The target was a type II toxin-antitoxin system PemK/MazF family toxin from Actinomycetes.

Target sequence: MSNRFFRGQIWAATLPGLSEEEFYLVISQNPRNHGLGTALVVRITSKVKPDLASIVRIPAGEPVRGRVLCDDIEEMRDADAHRLLGAFSPLTMRMVSRALRVALALD

Starting nanobody, numbered sequentially rather than by an antibody scheme: EVQLVESGGGLVQPGGSLRLSCTTSTSIFRDLLLGWYRQAPGKQRELVASITTSGSTEYADSMKGRFTISRDNARNTVFLEMNNLTTEDTAVYYCNALRKTSSGFELDYWGQGTQVTVSS

Modelled complex:
């Protein structure tokens, strides 16, 4: 049980150098999370943001409200993560994947 | 932590009425913003009505005064009274509770949904 991070999970976490807890979505693939013991994450915010293709409005029905900032990619270590808040549905994760392609200029 | 159980859905004729109920056993019911959402096949889940901790209500524009949300804090229950139903109101109706954390984030809790079908 060396890795508890799975793609689609939402964690409450405090990343190094920050004093406030934020919400983070795990976007990295499960084999990478297991192999490295960390996750790549994007921040979830409750603040109003412009309608950009790299920002996902979280649909109703998910465990949290807000927007996913797909251009705000960070690494989350096991020690940074406090508690699991749930996981996004497959439909929402498809929206996130499309937003990541835009944010990273991938074809 | 917050379990929501809807009831009161079913089949009704156009022009008919239904009352939906949603109950929970949580001790924090009075602190929750409560609401009803609906989801028709092939559509996204949309707000129908919400009610604040102080009893202030909000309705989606398309409800046109046909729906009424209310809460009974003594019974940990939120209601949706639906009148003059049309086939356009056919959907799964979901009870929702919103909890604001001490850090300012918003957690949503959802019931399993209750089917409302309006058909002649």
């Amino acid at each position: 049980m060396s890795n508890r991070f799975f793609r689609g999970q939402i964690w409450a976490a405090t990343l190094p150098g920050l004093s406030e807890e934020e919400f983070y979505l795990v976007i990295s693939q499960n084999p990478r999370n297991h192999g490295l013991g960390t996750a790549l994450v994007v921040r979830i915010t409750s603040k109003v943001k412009p309608d950009l293709a790299s920002i996902v409005r979280i649909p109703a029905g998910e465990p949290v409200r807000g927007r996913v900032l797909c251009d705000d990619i960070e690494e989350m270590r096991d020690a940074d993560a406090h508690r699991l808040l749930g996981a996004f549905s497959p439909l929402t994760m498809r929206m996130v994947s499309r937003a990541l392609r835009v944010a990273l200029a991938l074809d | 932590e917050v379990q929501l159980v809807e009831s009161g859905g079913g089949l009704v004729q156009p022009g008919g009425s239904l009352r939906l109920s949603c109950t929970t056993s949580t001790s924090i019911f009075r602190d929750l913003l409560l609401g009803w959402y609906r989801q028709a096949p092939g559509k996204q889940r949309e707000l129908v009505a919400s009610i604040t901790t102080s009893g202030s209500t909000e309705y989606a524009d398309s409800m046109k005064g046909r729906f009424t949300i209310s809460r009974d804090n003594a019974r940990n229950t939120v209601f949706l009274e639906m009148n003059n139903l049309t086939t356009e109101d056919t959907a799964v109706y979901y009870c929702n509770a919103l909890r604001k954390t001490s850090s300012g984030f918003e957690l949503d809790y959802w019931g399993q949904g209750t089917q409302v079908t309006v058909s002649s």

All structures and binding effects described here were computed, and none was measured.

## Candidate 1

L98F with L107V brought a large predicted decline from the starting design. In the binder's CDR3 loop, Leu98 had packed on target Arg65, and Leu107 on target Phe23 and Leu85. The variant could not be placed reliably on the target. Enlarging one leucine while shortening the other may have spoiled the fit, but neither mutation was tested alone.

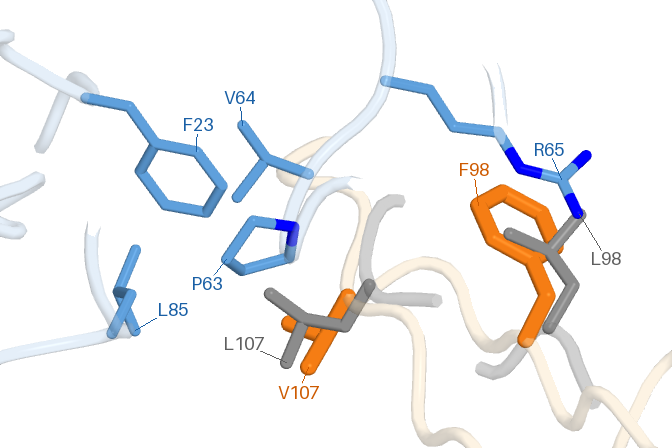
L98F and L107V near target Phe23, Arg65 and Leu85, with old side chains in gray, new ones in orange and target residues in blue. Here and below, any dashes link polar atoms that lie close in one sampled model; some don't hold up in repeat predictions, and the text doesn't count them.

## Candidate 2

Variant F105L gave a predicted affinity gain. Like the phenylalanine before it, the leucine packed on target Glu22 and Phe23. Binder Gly104 gained a backbone hydrogen bond to target Ser46, and binder Glu106 began packing on that serine, although framework Tyr37 lost its hydrogen bond to target Arg65. Leucine's shape may have let the neighbouring residues settle against the target. This became the running best.

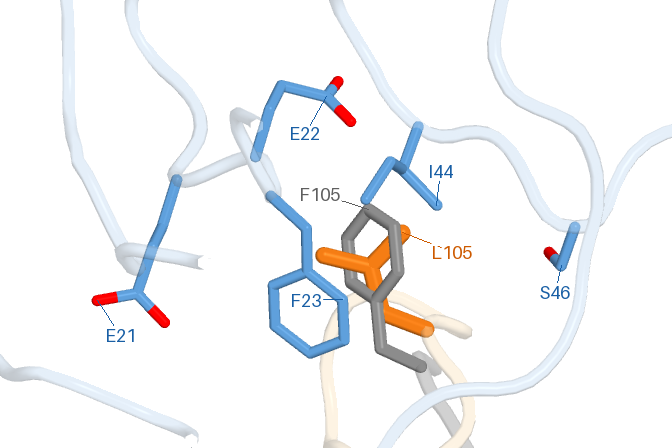
F105L beside target Glu22, Phe23 and Ser46.

## Candidate 3

With L105Y and L107E installed, the binder was predicted to be far inferior. Both leucines had packed on target Phe23, and no dependable model of the new complex emerged. A charged glutamate would be expected to suit the nonpolar Phe23 and Leu85 poorly, although the bulky tyrosine may also have contributed.

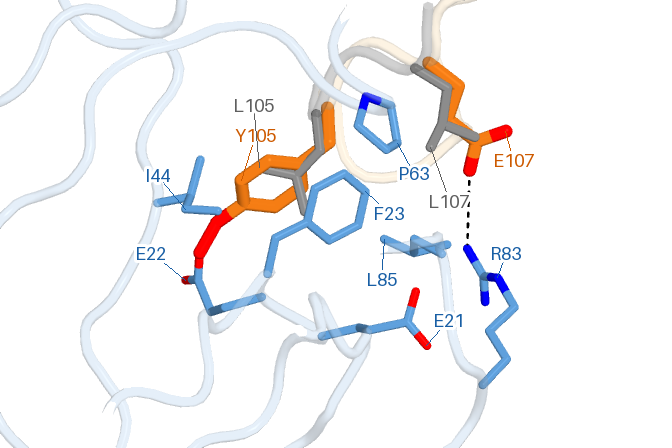
L105Y and L107E near target Glu22, Phe23 and Leu85.

## Candidate 4

The binder was changed by L98Y and T101F, and predicted binding was severely impaired. Binder Leu98 had lain against target Arg65, while binder Thr101 had only grazed target Phe23. Two added rings might have crowded the loop, but the binding geometry was too uncertain to tell.

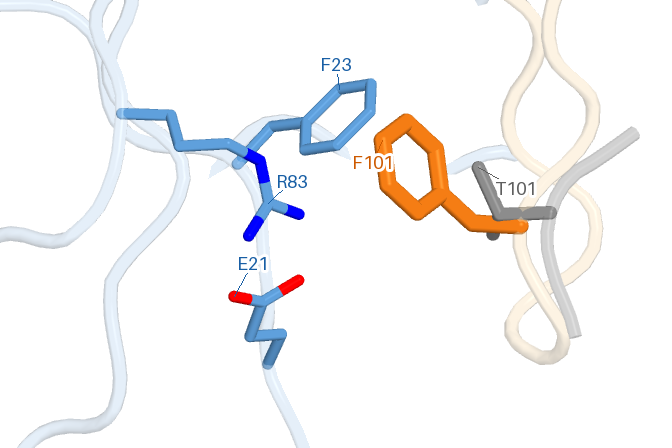
T101F near target Glu21, Phe23 and Arg83.

## Candidate 5

For L105P, predicted affinity fell far below the running best. The proline kept contact with target Phe23 but exchanged Glu22 for Ile44, and binder Leu107 came away from target Leu85. Proline restricts the backbone, which may have displaced this stretch of CDR3.

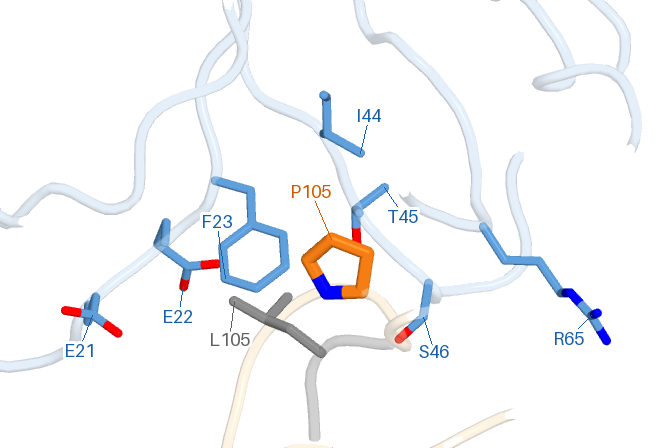
L105P among target Glu22, Phe23 and Ile44.

## Candidate 6

Variant S102R left predicted affinity about level. Neither the serine nor the arginine made a lasting contact with the target, so the added charge apparently found no partner. The mutation was not retained.

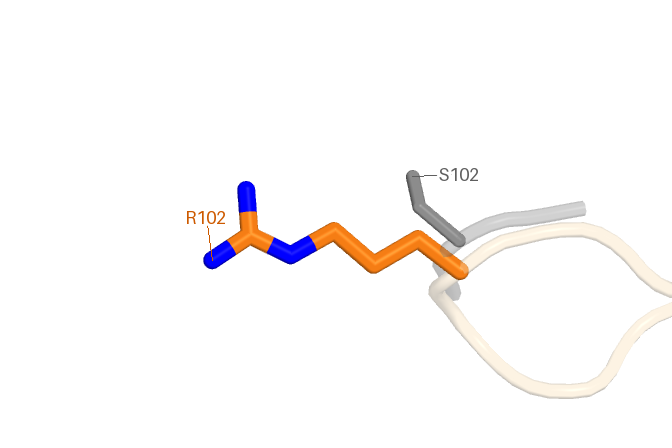
S102R, with no target residue close enough to be drawn.

## Candidate 7

With G104A and L105F in place, the binder was expected to be much weaker. The restored phenylalanine packed on target Glu21, Glu22 and Phe23. However, binder Ala104 only brushed target Ser46, without the glycine's backbone hydrogen bond, and binder Glu106 lost its packing there. Both contacts had also been absent with Phe105 in the starting design, so the alanine's share of the loss was unclear.

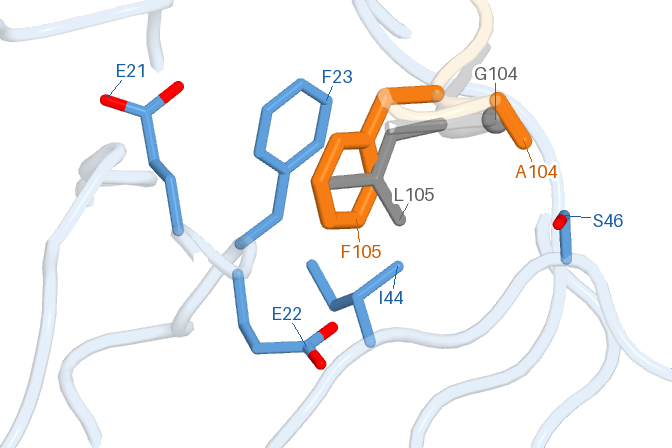
G104A and L105F near target Glu21, Glu22, Phe23 and Ser46.

## Candidate 8

Introducing S103A and L105P greatly impaired predicted binding. The alanine lost the serine's marginal contact with target Glu21, and the proline packed on target Phe23 alone, giving up Glu22. L105P had already caused a large decline by itself and could have accounted for this one.

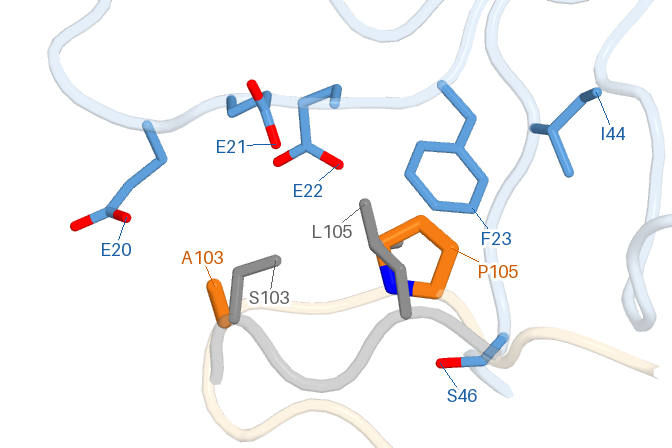
S103A and L105P near target Glu21, Glu22 and Phe23.

## Candidate 9

T101S was predicted to lower affinity relative to the running best. Removing the threonine's methyl group ended a faint contact with target Phe23, and binder Gly104 and Glu106 both lost their contacts with target Ser46. The threonine may therefore have helped to shape the loop despite touching the target so little.

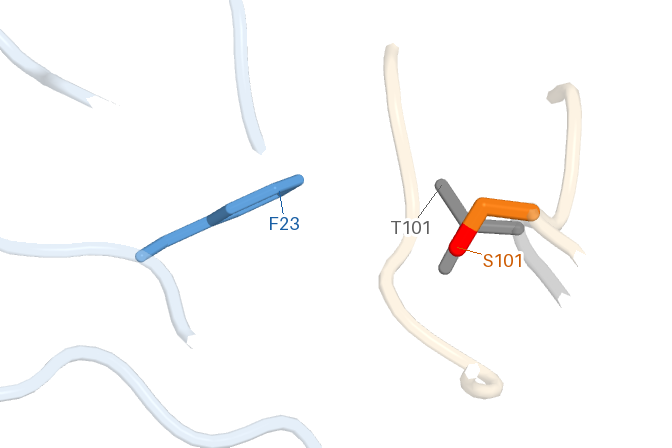
T101S beside target Phe23.

## Candidate 10

Variant D108E produced a predicted affinity loss. The glutamate preserved the aspartate's backbone hydrogen bond with target Pro63, along with its packing and salt bridge with target Arg65, and added contact with Val64. Around Arg65, binder Tyr37 regained its hydrogen bond and binder Glu106 gained packing, but binder Asn96 lost its hydrogen bond. The longer side chain may have disturbed this network, although the contacts did not clearly explain the loss.

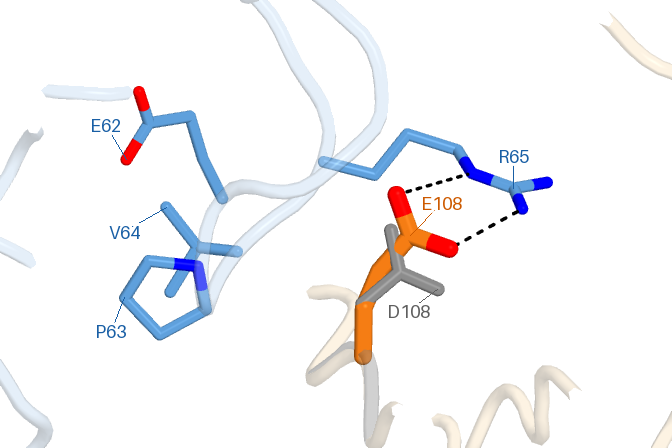
D108E beside target Pro63, Val64 and Arg65.

## Candidate 11

Carrying L105I, the binder was predicted to be far poorer. The isoleucine left target Glu22 and packed on Phe23, Ile44, Thr45 and Ser46, while binder Gly104 and Glu106 lost their hold on Ser46. New contacts from binder Tyr37, Thr101 and Trp110 did not compensate. Since isoleucine and leucine are the same size, branching next to the backbone was the likely problem.

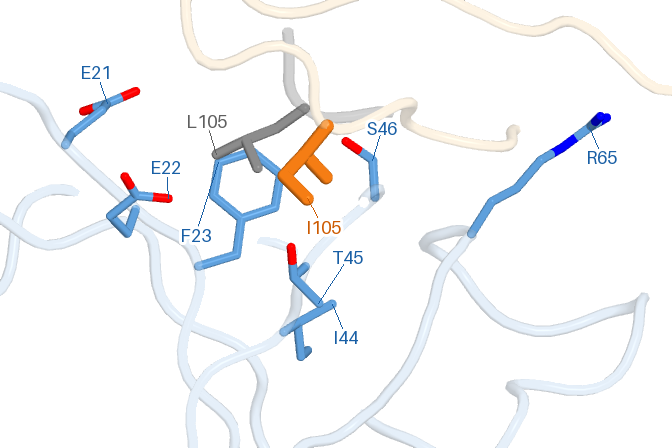
L105I among target Phe23, Ile44, Thr45 and Ser46.

## Candidate 12

The binder received S103Y, and modelled binding weakened. The tyrosine, like the serine, made only glancing contact with target Glu21, and binder Leu107 no longer packed on target Leu85. The ring may have shifted the loop without gaining a useful contact of its own.

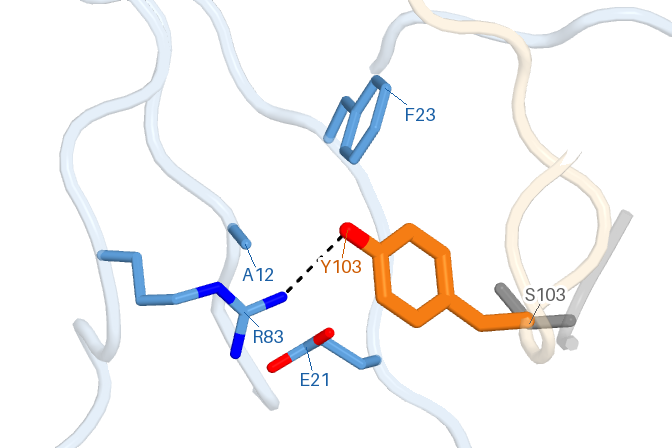
S103Y near target Glu21, Phe23 and Arg83.

## Candidate 13

L98Y with T101V caused a steep predicted decline from the running best. The tyrosine still packed on target Arg65, while the valine lost the threonine's light touch on target Phe23. These modest differences did not explain so large a drop, which could not be assigned to either mutation.

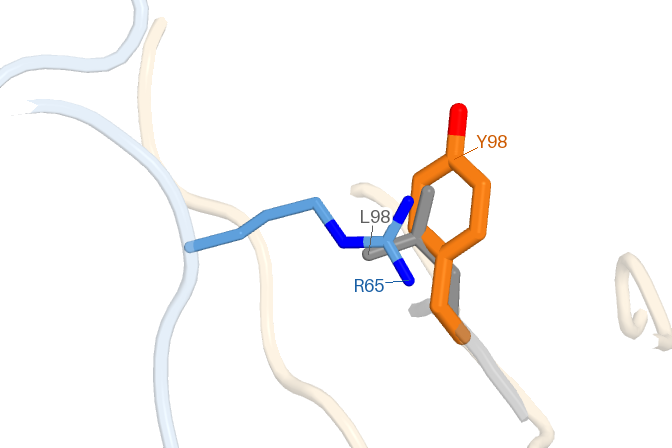
L98Y beside target Arg65.

## Candidate 14

The variant combining N96K and S103A showed a large computed affinity loss. Binder Asn96 had hydrogen-bonded to target Arg65, and binder Ser103 had lain at the edge of target Glu21. The new complex could not be modelled with confidence. Repulsion between the lysine and Arg65 was plausible, though the lysine was not tested separately.

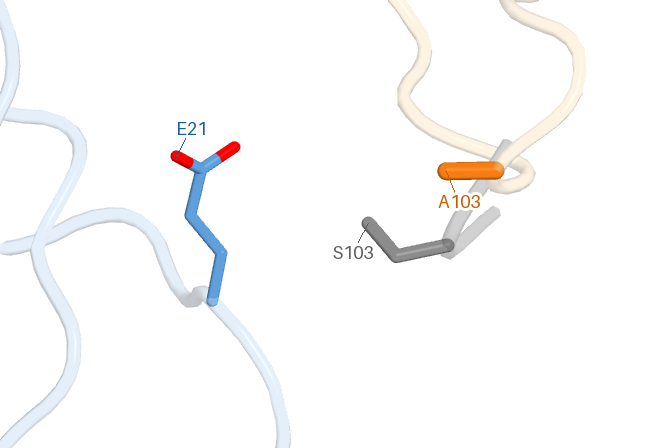
S103A near target Glu21, with the variant laid onto the earlier design's pose.

## Candidate 15

With E106R installed, the binder was predicted to be greatly inferior. The arginine kept the glutamate's packing on target Ser46 and its backbone hydrogen bond with target Arg65, and also packed on Arg65. Lost contacts thus offered no explanation, but placing a positive charge against the target's arginine was probably unfavorable.

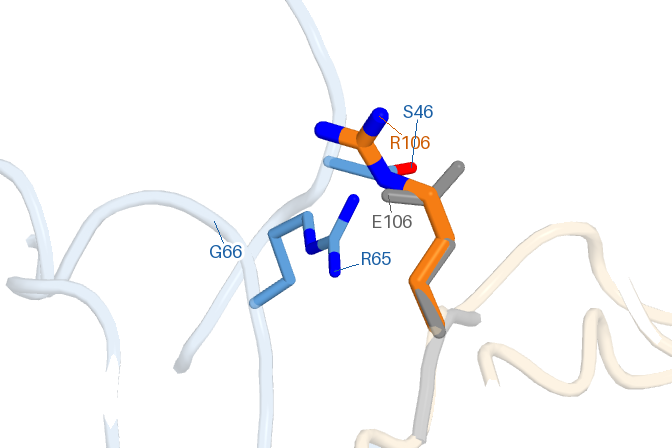
E106R beside target Ser46 and Arg65.

## Candidate 16

The binder was changed by S103T and L105N, and predicted binding was enhanced. Where the serine had scarcely reached target Glu21, the threonine hydrogen-bonded to its backbone and packed on target Glu20. The asparagine kept the packing on target Phe23 and replaced leucine's packing on Glu22 with a hydrogen bond. Binder Glu106 also gained a hydrogen bond to target Ser46. Small, neutral hydrogen-bond donors appeared to suit this acidic stretch, although neither mutation could be credited alone. Both joined the running best.

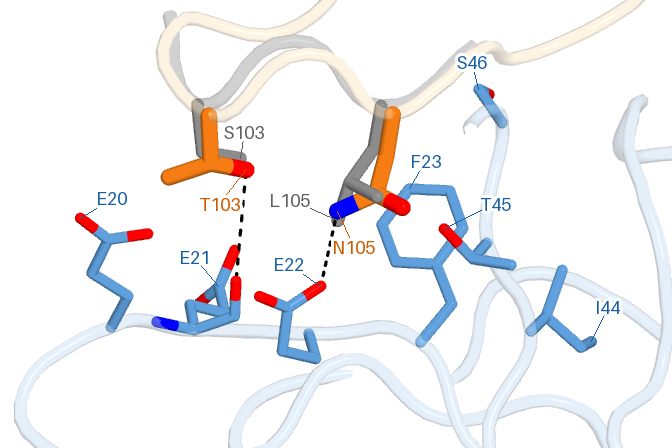
S103T and L105N near target Glu20, Glu21, Glu22 and Phe23.

## Candidate 17

N105E sharply reduced predicted affinity from the new running best. The asparagine had hydrogen-bonded to target Glu22 and packed on Phe23, whereas the variant had no well-defined binding position. Glutamate lacks the amide's donor group and was probably repelled by target Glu20, Glu21 and Glu22.

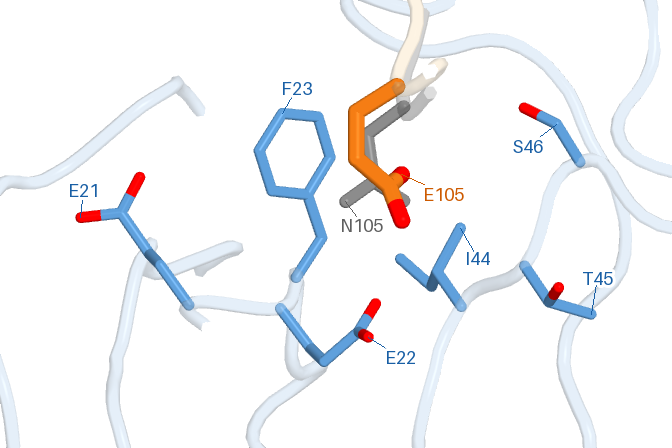
N105E near target Glu21, Glu22 and Phe23, with the variant laid onto the earlier design's pose.

## Candidate 18

Variant E106V yielded a predicted loss of affinity. The valine retained the backbone hydrogen bond and packing with target Arg65, but lost both the hydrogen bond and the packing with target Ser46. The glutamate's reach and carboxylate therefore seemed to add something beyond the backbone pairing.

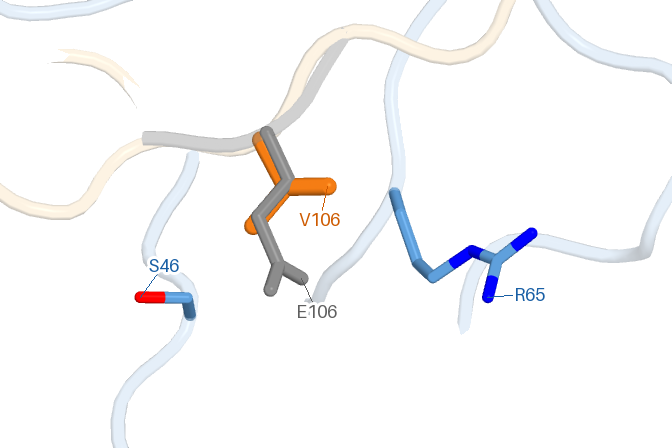
E106V near target Ser46 and Arg65.

## Candidate 19

With N96D and E106K, the binder was expected to be far weaker. Binder Asn96 and Glu106 had both hydrogen-bonded to target Arg65, the latter through its backbone, and Glu106 had also engaged target Ser46. No trustworthy complex was obtained. A poorly tolerated lysine would be consistent with E106R, but the aspartate's effect remained unknown.

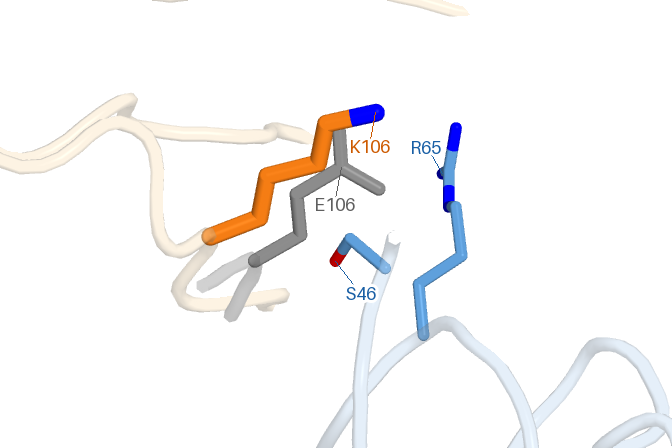
E106K near target Ser46 and Arg65, with the variant laid onto the earlier design's pose.

## Final design and target preferences

The best design was candidate 16, which differed from the start by S103T and F105N, the latter reached by way of leucine. Its interface was modelled confidently, and its predicted binding was far better than that of the starting nanobody.

Final sequence: EVQLVESGGGLVQPGGSLRLSCTTSTSIFRDLLLGWYRQAPGKQRELVASITTSGSTEYADSMKGRFTISRDNARNTVFLEMNNLTTEDTAVYYCNALRKTSTGNELDYWGQGTQVTVSS

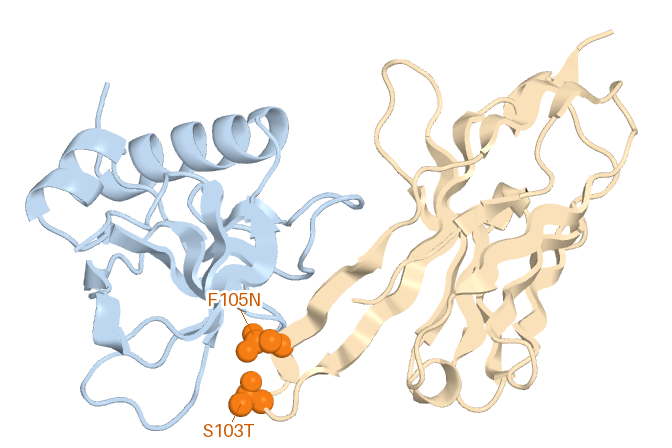
The final complex, with the target in pale blue, the binder in pale orange and the side chains that differ from the start as orange spheres.

The predictions favored a CDR3 that paired its backbone with target Pro63 and Arg65 through Asp108 and Glu106. Around Arg65, they favored the short Asp108 for the salt bridge, and retained Asn96 for a hydrogen bond and Leu98 for packing. Binder Gly104 and Glu106 held target Ser46, and binder Leu107 covered target Phe23 and Leu85. Along target Glu20 to Phe23, the preferred combination was small, neutral and polar: Thr101, Thr103 and Asn105. Framework Tyr37, Arg45 and Trp110, never varied, lay against the target loop from Ala60 to Glu62.

The predictions disfavored positive charge at binder position 106, next to target Arg65, and negative charge at 105, next to the target's glutamates. They also argued against proline, isoleucine or an aromatic ring at 105, tyrosine at 103, serine at 101, valine at 106 and glutamate at 108. Every variant that altered Asn96, Leu98, Gly104 or Leu107 fared much worse in the predictions, although each also carried a second mutation.